Designing a nanobody against a citrate lyase acyl carrier protein

The starting design is a 120-residue nanobody set against the citrate lyase acyl carrier protein of Phytoplasma, or possibly one domain of it. All structures and binding effects here are model predictions, and experiments might show otherwise.

Target sequence: MINNNKSNPIIKRAFCGSLNSSDCLVTIEPNLADIIQIFIQSPFEKQFGEQMRTLTLKILKDNNVTSCKVLIQDQGALEIVLKSRILVALERSKS

Starting nanobody: EVQLVESGGGLVQPGGSLRLSCTTSTSTFSRYIMGWYRQAPGKQRELVASIGNDGNAYYADSMKGRFTISRDNARNTVFLEMNNLTTEDTAVYYCNALGEEDPDEQSDYWGQGTQVTVSS

Predicted starting complex, target first:
Amino acid sequence: MINNNKSNPIIKRAFCGSLNSSDCLVTIEPNLADIIQIFIQSPFEKQFGEQMRTLTLKILKDNNVTSCKVLIQDQGALEIVLKSRILVALERSKS
Amino acid sequence: EVQLVESGGGLVQPGGSLRLSCTTSTSTFSRYIMGWYRQAPGKQRELVASIGNDGNAYYADSMKGRFTISRDNARNTVFLEMNNLTTEDTAVYYCNALGEEDPDEQSDYWGQGTQVTVSS
């Protein structure tokens, strides 16, 4: 039995954010591999990479996403900024 | 509609250098986040470098120190300088332009790509 019998697929590449200081650029796109892949590029990856990854995965799972590629290009965004960029990019990827 | 035209690809020996250029057709070039991506046969497309409209640049970890992205807003051109090339850098390189006109309208343009082949 499949644990999630309802999915909310990513249908197009979308993005939100910028490469400005204290911001991040989040890009979400379809993944043919039918898995979630998260790529994080940040000058603070050693310090905050696991936190960013965990947050991103939680948001995707809470929104019933089972397959996508997410690229996070971080320039020192606070967690609330990252969360906002992910949610907006996710919304844009479905429309 | 924005058209992106890449140039500068070609065949080079390991340890060599190439400079890629991407020229846009739009007078609004300075509003775009520009990027270089690459795709080797049978591999997924991956980010190489990005540069924001204010000039901040990001590089994938494997390219850091070898590649330099820059932009010339007066000439509507973005560049990728690639040094110390290896066979692992063999791929089609694509120029990308991202723009956000308002919350519900965004632009995501790709060039046709330019082949880079690193072979001894």
């Amino acid at each position: 039995m499949i644990n999630n019998n309802k999915s909310n697929p990513i249908i197009k590449r979308a993005f939100c954010g910028s490469l400005n200081s204290s911001d991040c650029l989040v890009t979400i796109e379809p993944n043919l591999a039918d898995i979630i892949q998260i790529f994080i590029q940040s000058p603070f990856e050693k310090q905050f990479g696991e936190q960013m990854r965990t947050l991103t995965l939680k948001i995707l799972k809470d929104n019933n996403v089972t397959s996508c590629k997410v690229l996070i290009q971080d320039q020192g965004a606070l967690e609330i900024v990252l969360k906002s960029r992910i949610l907006v990019a996710l919304e844009r990827s479905k429309s | 509609e924005v058209q992106l035209v890449e140039s500068g690809g070609g065949l080079v020996q390991p340890g060599g250098s190439l400079r890629l250029s991407c020229t846009t057709s739009t007078s609004t070039f300075s509003r775009y986040i520009m990027g270089w991506y690459r795709q080797a046969p049978g591999k997924q497309r991956e980010l190489v470098a990005s540069i924001g409209n204010d000039g901040n640049a990001y590089y994938a970890d494997s390219m850091k120190g070898r590649f330099t992205i820059s932009r010339d807003n007066a000439r509507n051109t973005v560049f990728l300088e690639m040094n110390n090339l290896t066979t692992e850098d063999t791929a089609v390189y694509y120029c990308n332009a991202l723009g956000e006109e308002d919350p519900d309208e965004q632009s995501d343009y790709w060039g046709q790509g330019t082949q880079v082949t690193v072979s001894s």

Residues are numbered sequentially along each chain, with no antibody numbering scheme. The nanobody's CDR3 lies against target Phe15 and forms salt bridges to target Arg13 and Arg92. CDR2 meets the target's Leu19 loop and the strand running from Gln73 to Gln75, while CDR1 touches target Leu25. Framework residues Tyr37 and Trp110 also contact target Arg13, and framework Leu47 rests on target Leu71 and Gln73. Each variant is built on the best design so far, called the baseline, and compared with it.

The first edit is G99L, at a CDR3 glycine that only grazes target Phe15. The variant is predicted to be a better binder than the start, and it becomes the baseline. Leucine makes hardly more contact, so the gain may come from restricting a flexible loop.

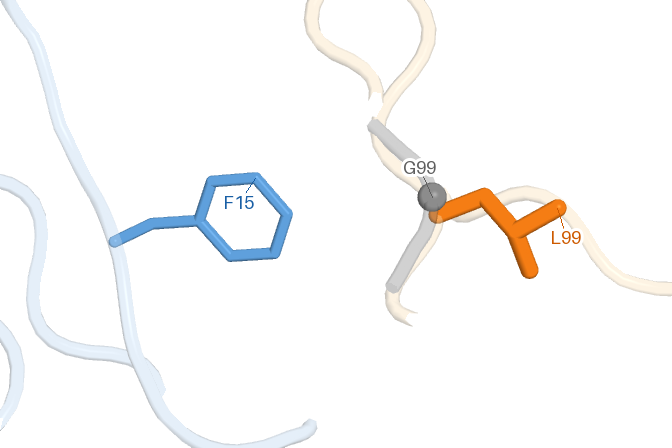
G99L near target Phe15, with the old side chain gray, the new one orange and target residues blue. Throughout, dashed lines are the polar contacts of just the one model drawn; only those that persist from model to model count as bonds in the text.

G52D and Y58D together alter CDR2. Gly52 brushes target Leu19, while Tyr58 packs against target Leu19 and Gln75 and hydrogen bonds to the latter. Next to the baseline, this variant is expected to bind far worse. No reliable pose emerges. Charges beside a leucine could be costly, but the pair does not reveal which edit is responsible.

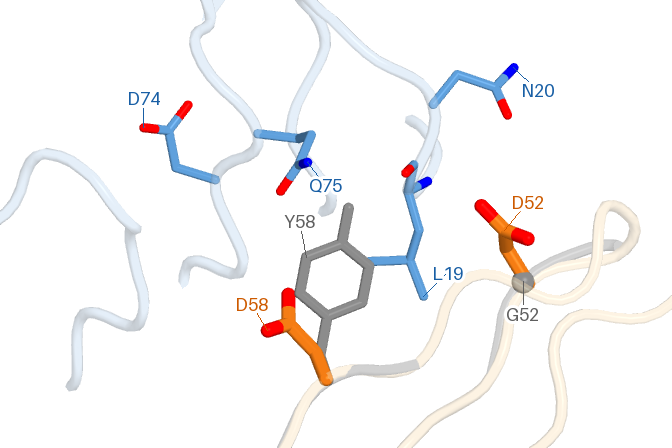
Superposed view of G52D and Y58D with target Leu19, Asn20, Asp74 and Gln75.

L98I changes a CDR3 leucine that rests on target Phe15. The variant is predicted to bind about as tightly as the baseline, which stays in place. Isoleucine contacts target Phe15 and Leu25, suggesting that this hydrophobic patch accepts either branching pattern.

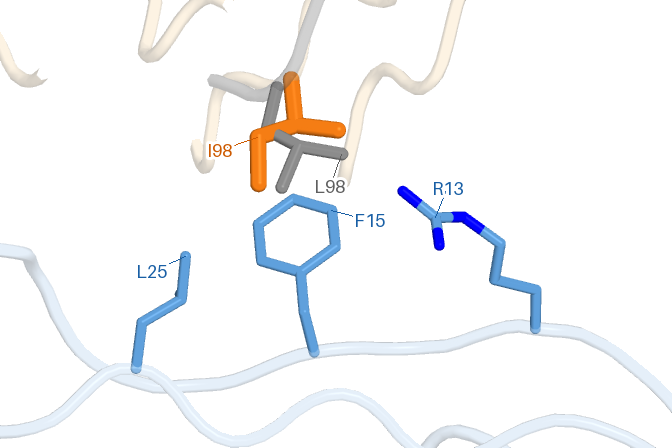
L98I with target Arg13, Phe15 and Leu25.

L99Y replaces the leucine at the edge of target Phe15. Predicted binding remains comparable, and the leucine is kept. Tyrosine also makes only glancing contact, although binder Tyr58 now packs against target Gln73. Position 99 seems to have room for different large side chains.

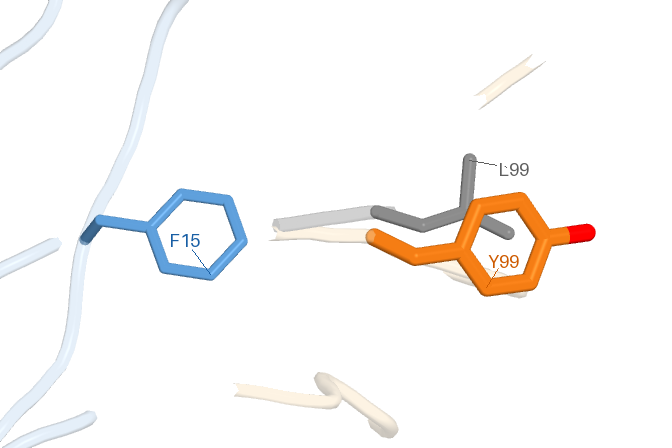
L99Y near target Phe15.

L98F puts an aromatic ring in place of the leucine lying on target Phe15. Modelled binding drops sharply, and the complex has no dependable pose. Since leucine and isoleucine both fit, the ring is probably too bulky for this spot.

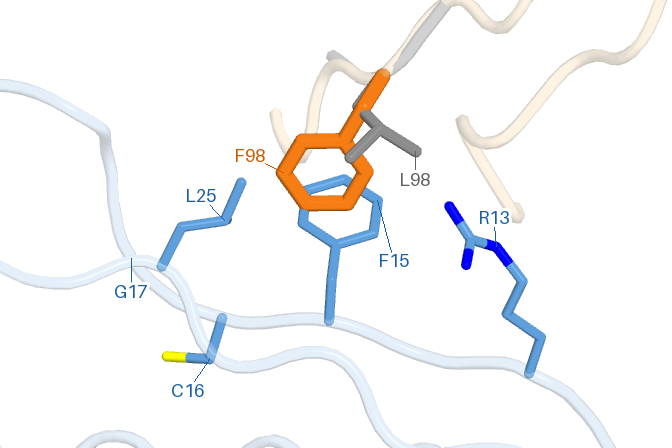
Superposed view of L98F with target Arg13, Phe15 and Leu25.

Y58R is paired with N96L. Tyr58 contacts target Leu19 and Gln75, and Asn96 in CDR3 hydrogen bonds to target Arg13. The predicted effect is strongly unfavorable, and the nanobody cannot be placed with confidence. Arginine brings charge to a partly hydrophobic site and leucine cannot make the hydrogen bond, so either could be at fault.

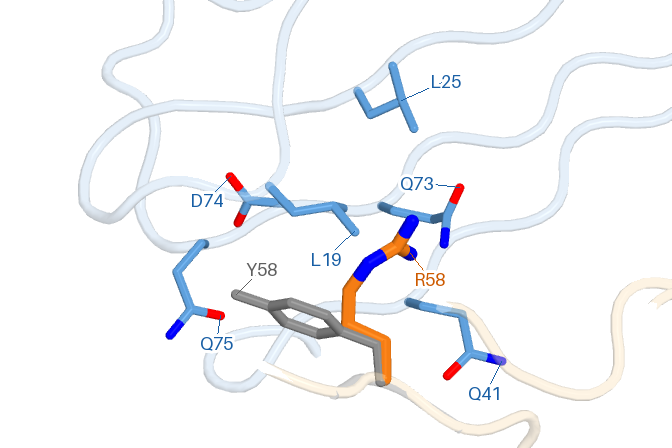
Superposed view of Y58R with target Leu19, Gln73, Asp74 and Gln75.

Y58D alone removes the ring that lies against target Leu19 and Gln75. This variant is computed to be a much worse binder than the baseline, again without a trustworthy pose. The edit is therefore sufficient for a large loss. A short carboxylate probably covers target Leu19 poorly and may be repelled by target Asp74.

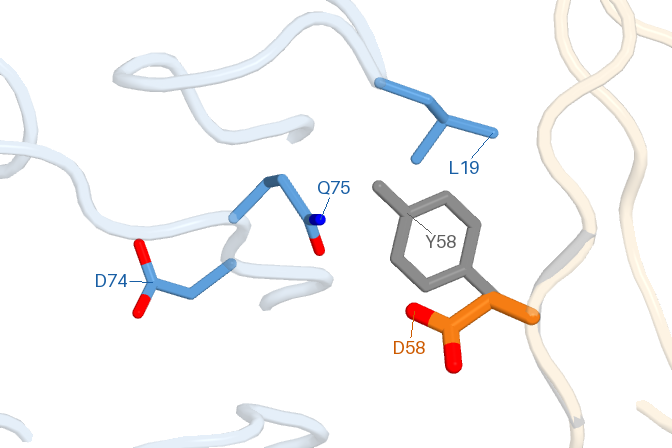
Superposed view of Y58D with target Leu19, Asp74 and Gln75.

S107T adds a methyl group to a CDR3 serine that scarcely touches target Phe15. The variant is predicted to bind worse than the baseline. Threonine remains peripheral, while binder Tyr58, Tyr59 and Asp108 gain contacts with target Asp74, Gln41 and Phe15, respectively. These contacts do not explain the decline.

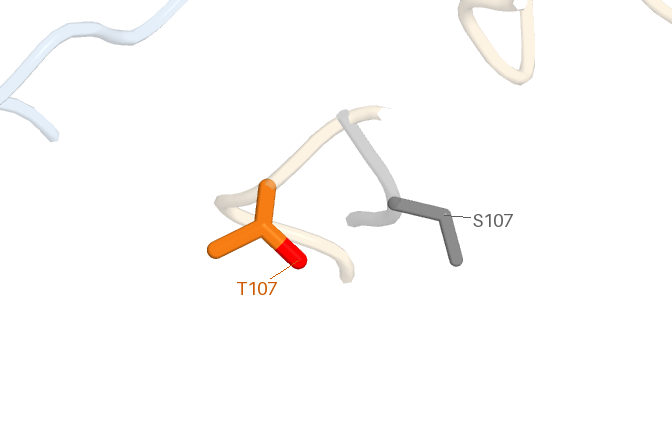
S107T, with no target residue close enough to be drawn.

Y58D is next combined with L99Y, changing the tyrosine on target Leu19 and Gln75 and the leucine near target Phe15. The variant is expected to bind far less tightly and has no convincing pose. This matches the separate edits, since L99Y was neutral and Y58D was damaging on its own.

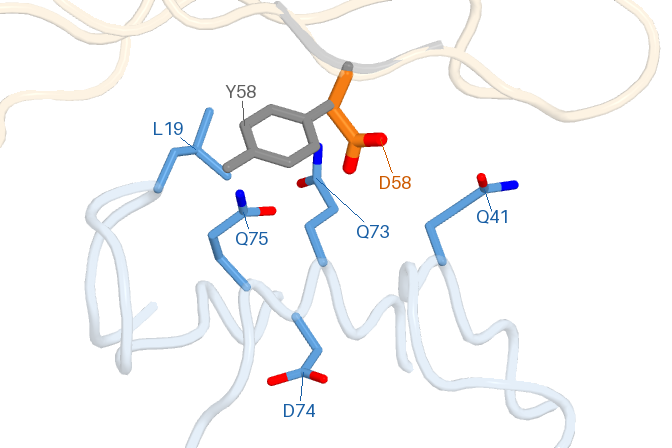
Superposed view of Y58D with target Leu19, Gln41, Asp74 and Gln75.

N96Y and Q106F place two rings in CDR3. Asn96 hydrogen bonds to target Arg13, while Gln106 packs against target Phe15 and Arg92 and bonds to the Phe15 backbone. Predicted binding deteriorates greatly. Both rings contact target Phe15, and Phe106 also reaches target Cys16, but the original hydrogen bonds disappear. Binder Glu100 and Pro103 lose their links to target Arg92, where binder Asp104 forms a salt bridge instead, and binder Ile33 leaves target Leu25. The added packing apparently cannot repay this disruption, though neither edit can be singled out.

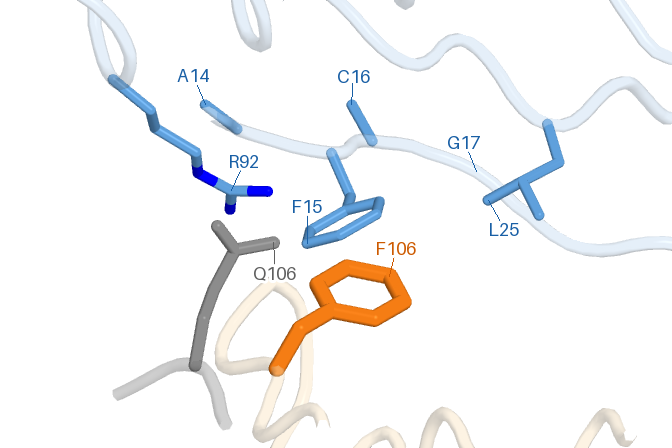
Q106F with target Phe15, Cys16, Leu25 and Arg92.

N96W by itself replaces the asparagine bonded to target Arg13. Modelled binding falls. Tryptophan packs against target Phe15 instead, and binder Tyr58 gains contacts with target Gln41 and Asp74. However, binder Glu100 loses its salt bridge to target Arg92, and binder Gln106 loses its bond to the target backbone. A large ring here seems to disturb the polar contacts of CDR3.

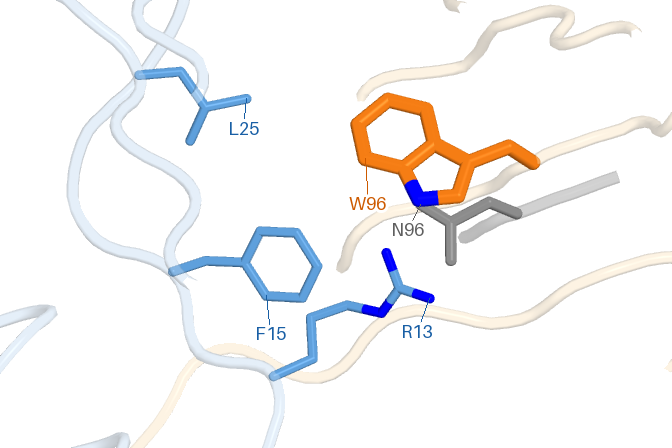
N96W with target Arg13, Phe15 and Leu25.

Y58H and E100Y change the tyrosine on target Leu19 and Gln75 and the CDR3 glutamate paired with target Arg92. The computed effect is highly unfavorable. The nanobody adopts a different pose, with His58 against target Gln37, Ile38 and Phe39, and Tyr100 against target Arg13, Glu29 and Leu71. Changing two anchors at once may free it to move.

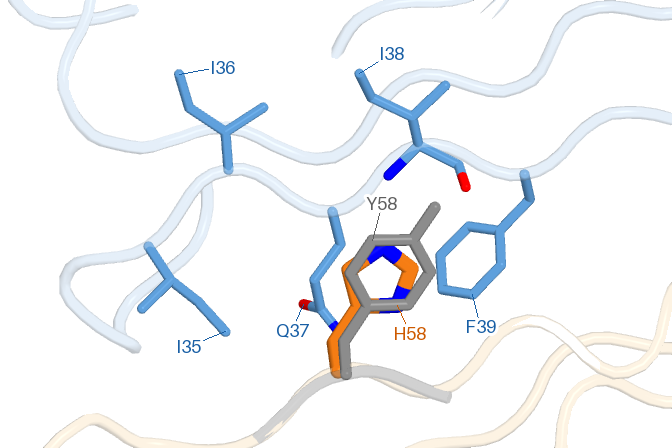
Superposed view of Y58H with target Gln37, Ile38 and Phe39.

S107Y returns to the serine at the fringe of target Phe15. The variant is predicted to be a better binder and becomes the baseline, now carrying G99L and S107Y. Tyrosine still hardly touches the target, so the contacts leave the gain unexplained. Its difference from threonine may lie in how each shapes the loop.

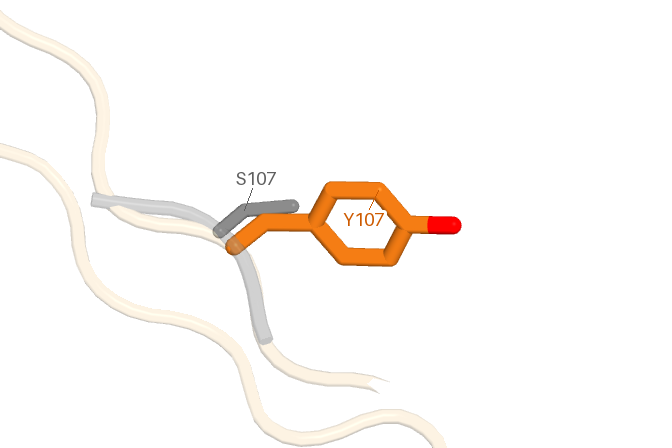
S107Y, with no target residue near enough to be shown.

Y58I comes with D108E. Tyr58 contacts target Leu19 and Gln75, and Asp108 in CDR3 packs against target Arg13 and forms a salt bridge with it. Next to the baseline, the variant is expected to bind better, and both edits are carried forward. Ile58 packs against target Leu19, Gln41 and Gln73, while Glu108 preserves the salt bridge. Binder Asn56 gains a hydrogen bond to the backbone of target Leu19, and the backbone of binder Asp61 gains one to target Gln41. Neither edit can take sole credit, but position 58 evidently can do without a ring or hydroxyl.

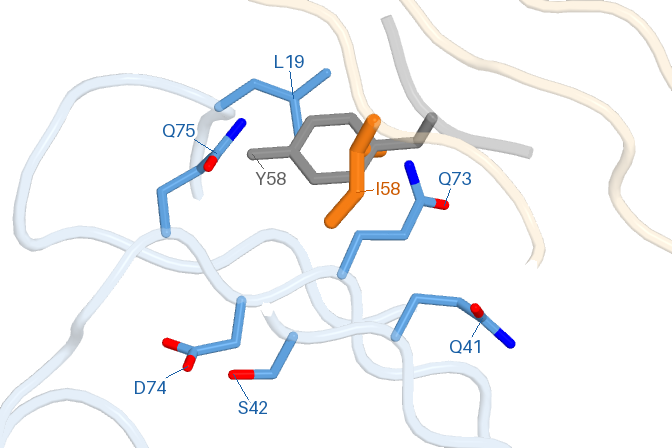
Y58I with target Leu19, Gln41, Gln73 and Gln75.

S50P replaces a CDR2 serine that hydrogen bonds to target Gln73. The variant is predicted to bind much less tightly. Proline packs against target Leu19 and Gln73 but cannot donate the bond. Binder Ile58, Asp61 and Leu98 also lose contacts with target Leu19, Gln41 and Leu25, respectively, suggesting that proline distorts the surrounding surface.

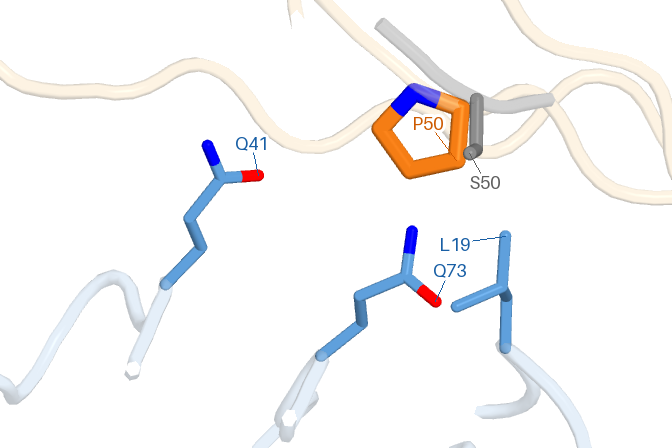
S50P with target Leu19, Gln41 and Gln73.

I33V shortens a CDR1 side chain lying against target Ser18, Leu19 and Leu25. Predicted binding stays comparable, and the baseline keeps isoleucine. Valine retains only the contact with target Leu19, so the longer reach appears to add little.

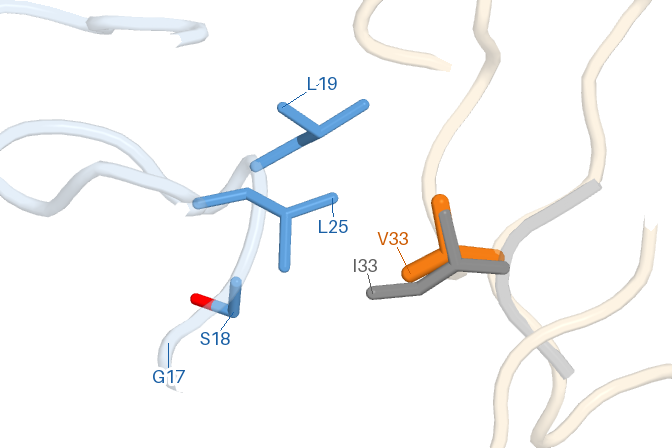
I33V with target Ser18, Leu19 and Leu25.

E100Q removes the charge from the glutamate paired with target Arg92. Modelled binding drops steeply. The pose shifts, and Gln100 bonds to target Thr27 and Gln73 and packs against target Leu71. Binder Pro103 and Gln106 lose their hydrogen bonds to target Arg92, and binder Leu98 leaves target Leu25. Because glutamine is nearly the same size as glutamate, the charge itself probably holds CDR3 in position.

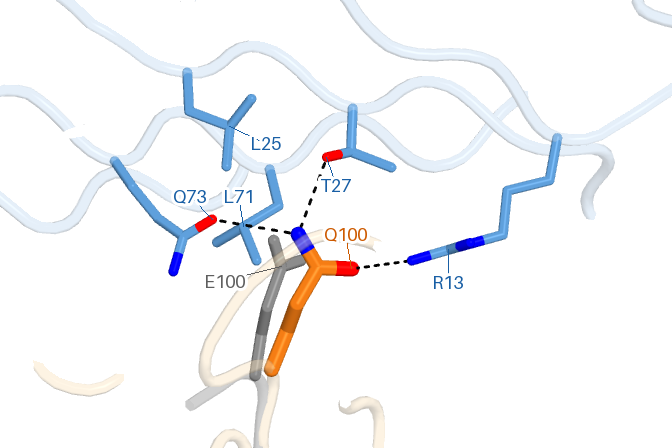
Superposed view of E100Q with target Thr27, Leu71 and Gln73.

The best design overall carries Y58I, G99L, S107Y and D108E. It has a confidently modelled interface and is predicted to bind far better than the start.

Final nanobody: EVQLVESGGGLVQPGGSLRLSCTTSTSTFSRYIMGWYRQAPGKQRELVASIGNDGNAIYADSMKGRFTISRDNARNTVFLEMNNLTTEDTAVYYCNALLEEDPDEQYEYWGQGTQVTVSS

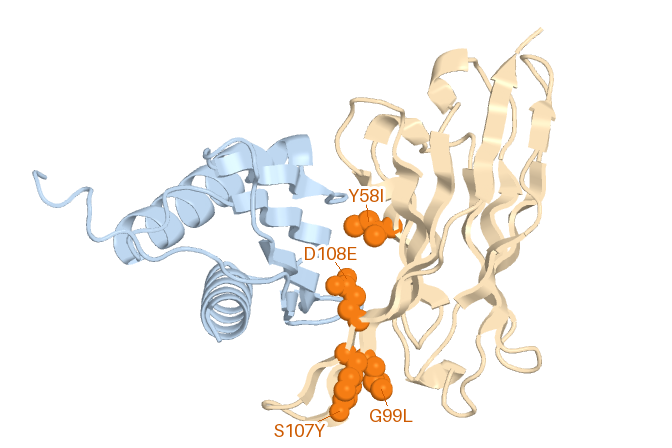
The whole final complex, with the target pale blue, the nanobody pale orange and side chains that differ from the start as orange spheres.

The predictions favor a binder that meets the target's two arginines with acidic side chains and covers its hydrophobic patches with moderately sized aliphatic ones. Binder Glu100 pairs with target Arg92, supported by Gln106 and the Pro103 backbone. An acid at binder position 108 pairs with target Arg13, alongside framework Tyr37 and Trp110. Target Phe15 and Leu25 suit leucine or isoleucine at position 98. Target Leu19 suits isoleucine or valine at 33 and isoleucine or tyrosine at 58, while binder Ser50 supplies a hydrogen bond to target Gln73. At the margin, leucine or tyrosine at 99 and tyrosine at 107 are favored despite little direct contact.

The predictions argue against neutralizing binder Glu100 and against proline at 50, aspartate at 58, tryptophan at 96, phenylalanine at 98 and threonine at 107. They also discourage adding bulk around target Phe15 when it costs the polar contacts that appear to hold CDR3 in place.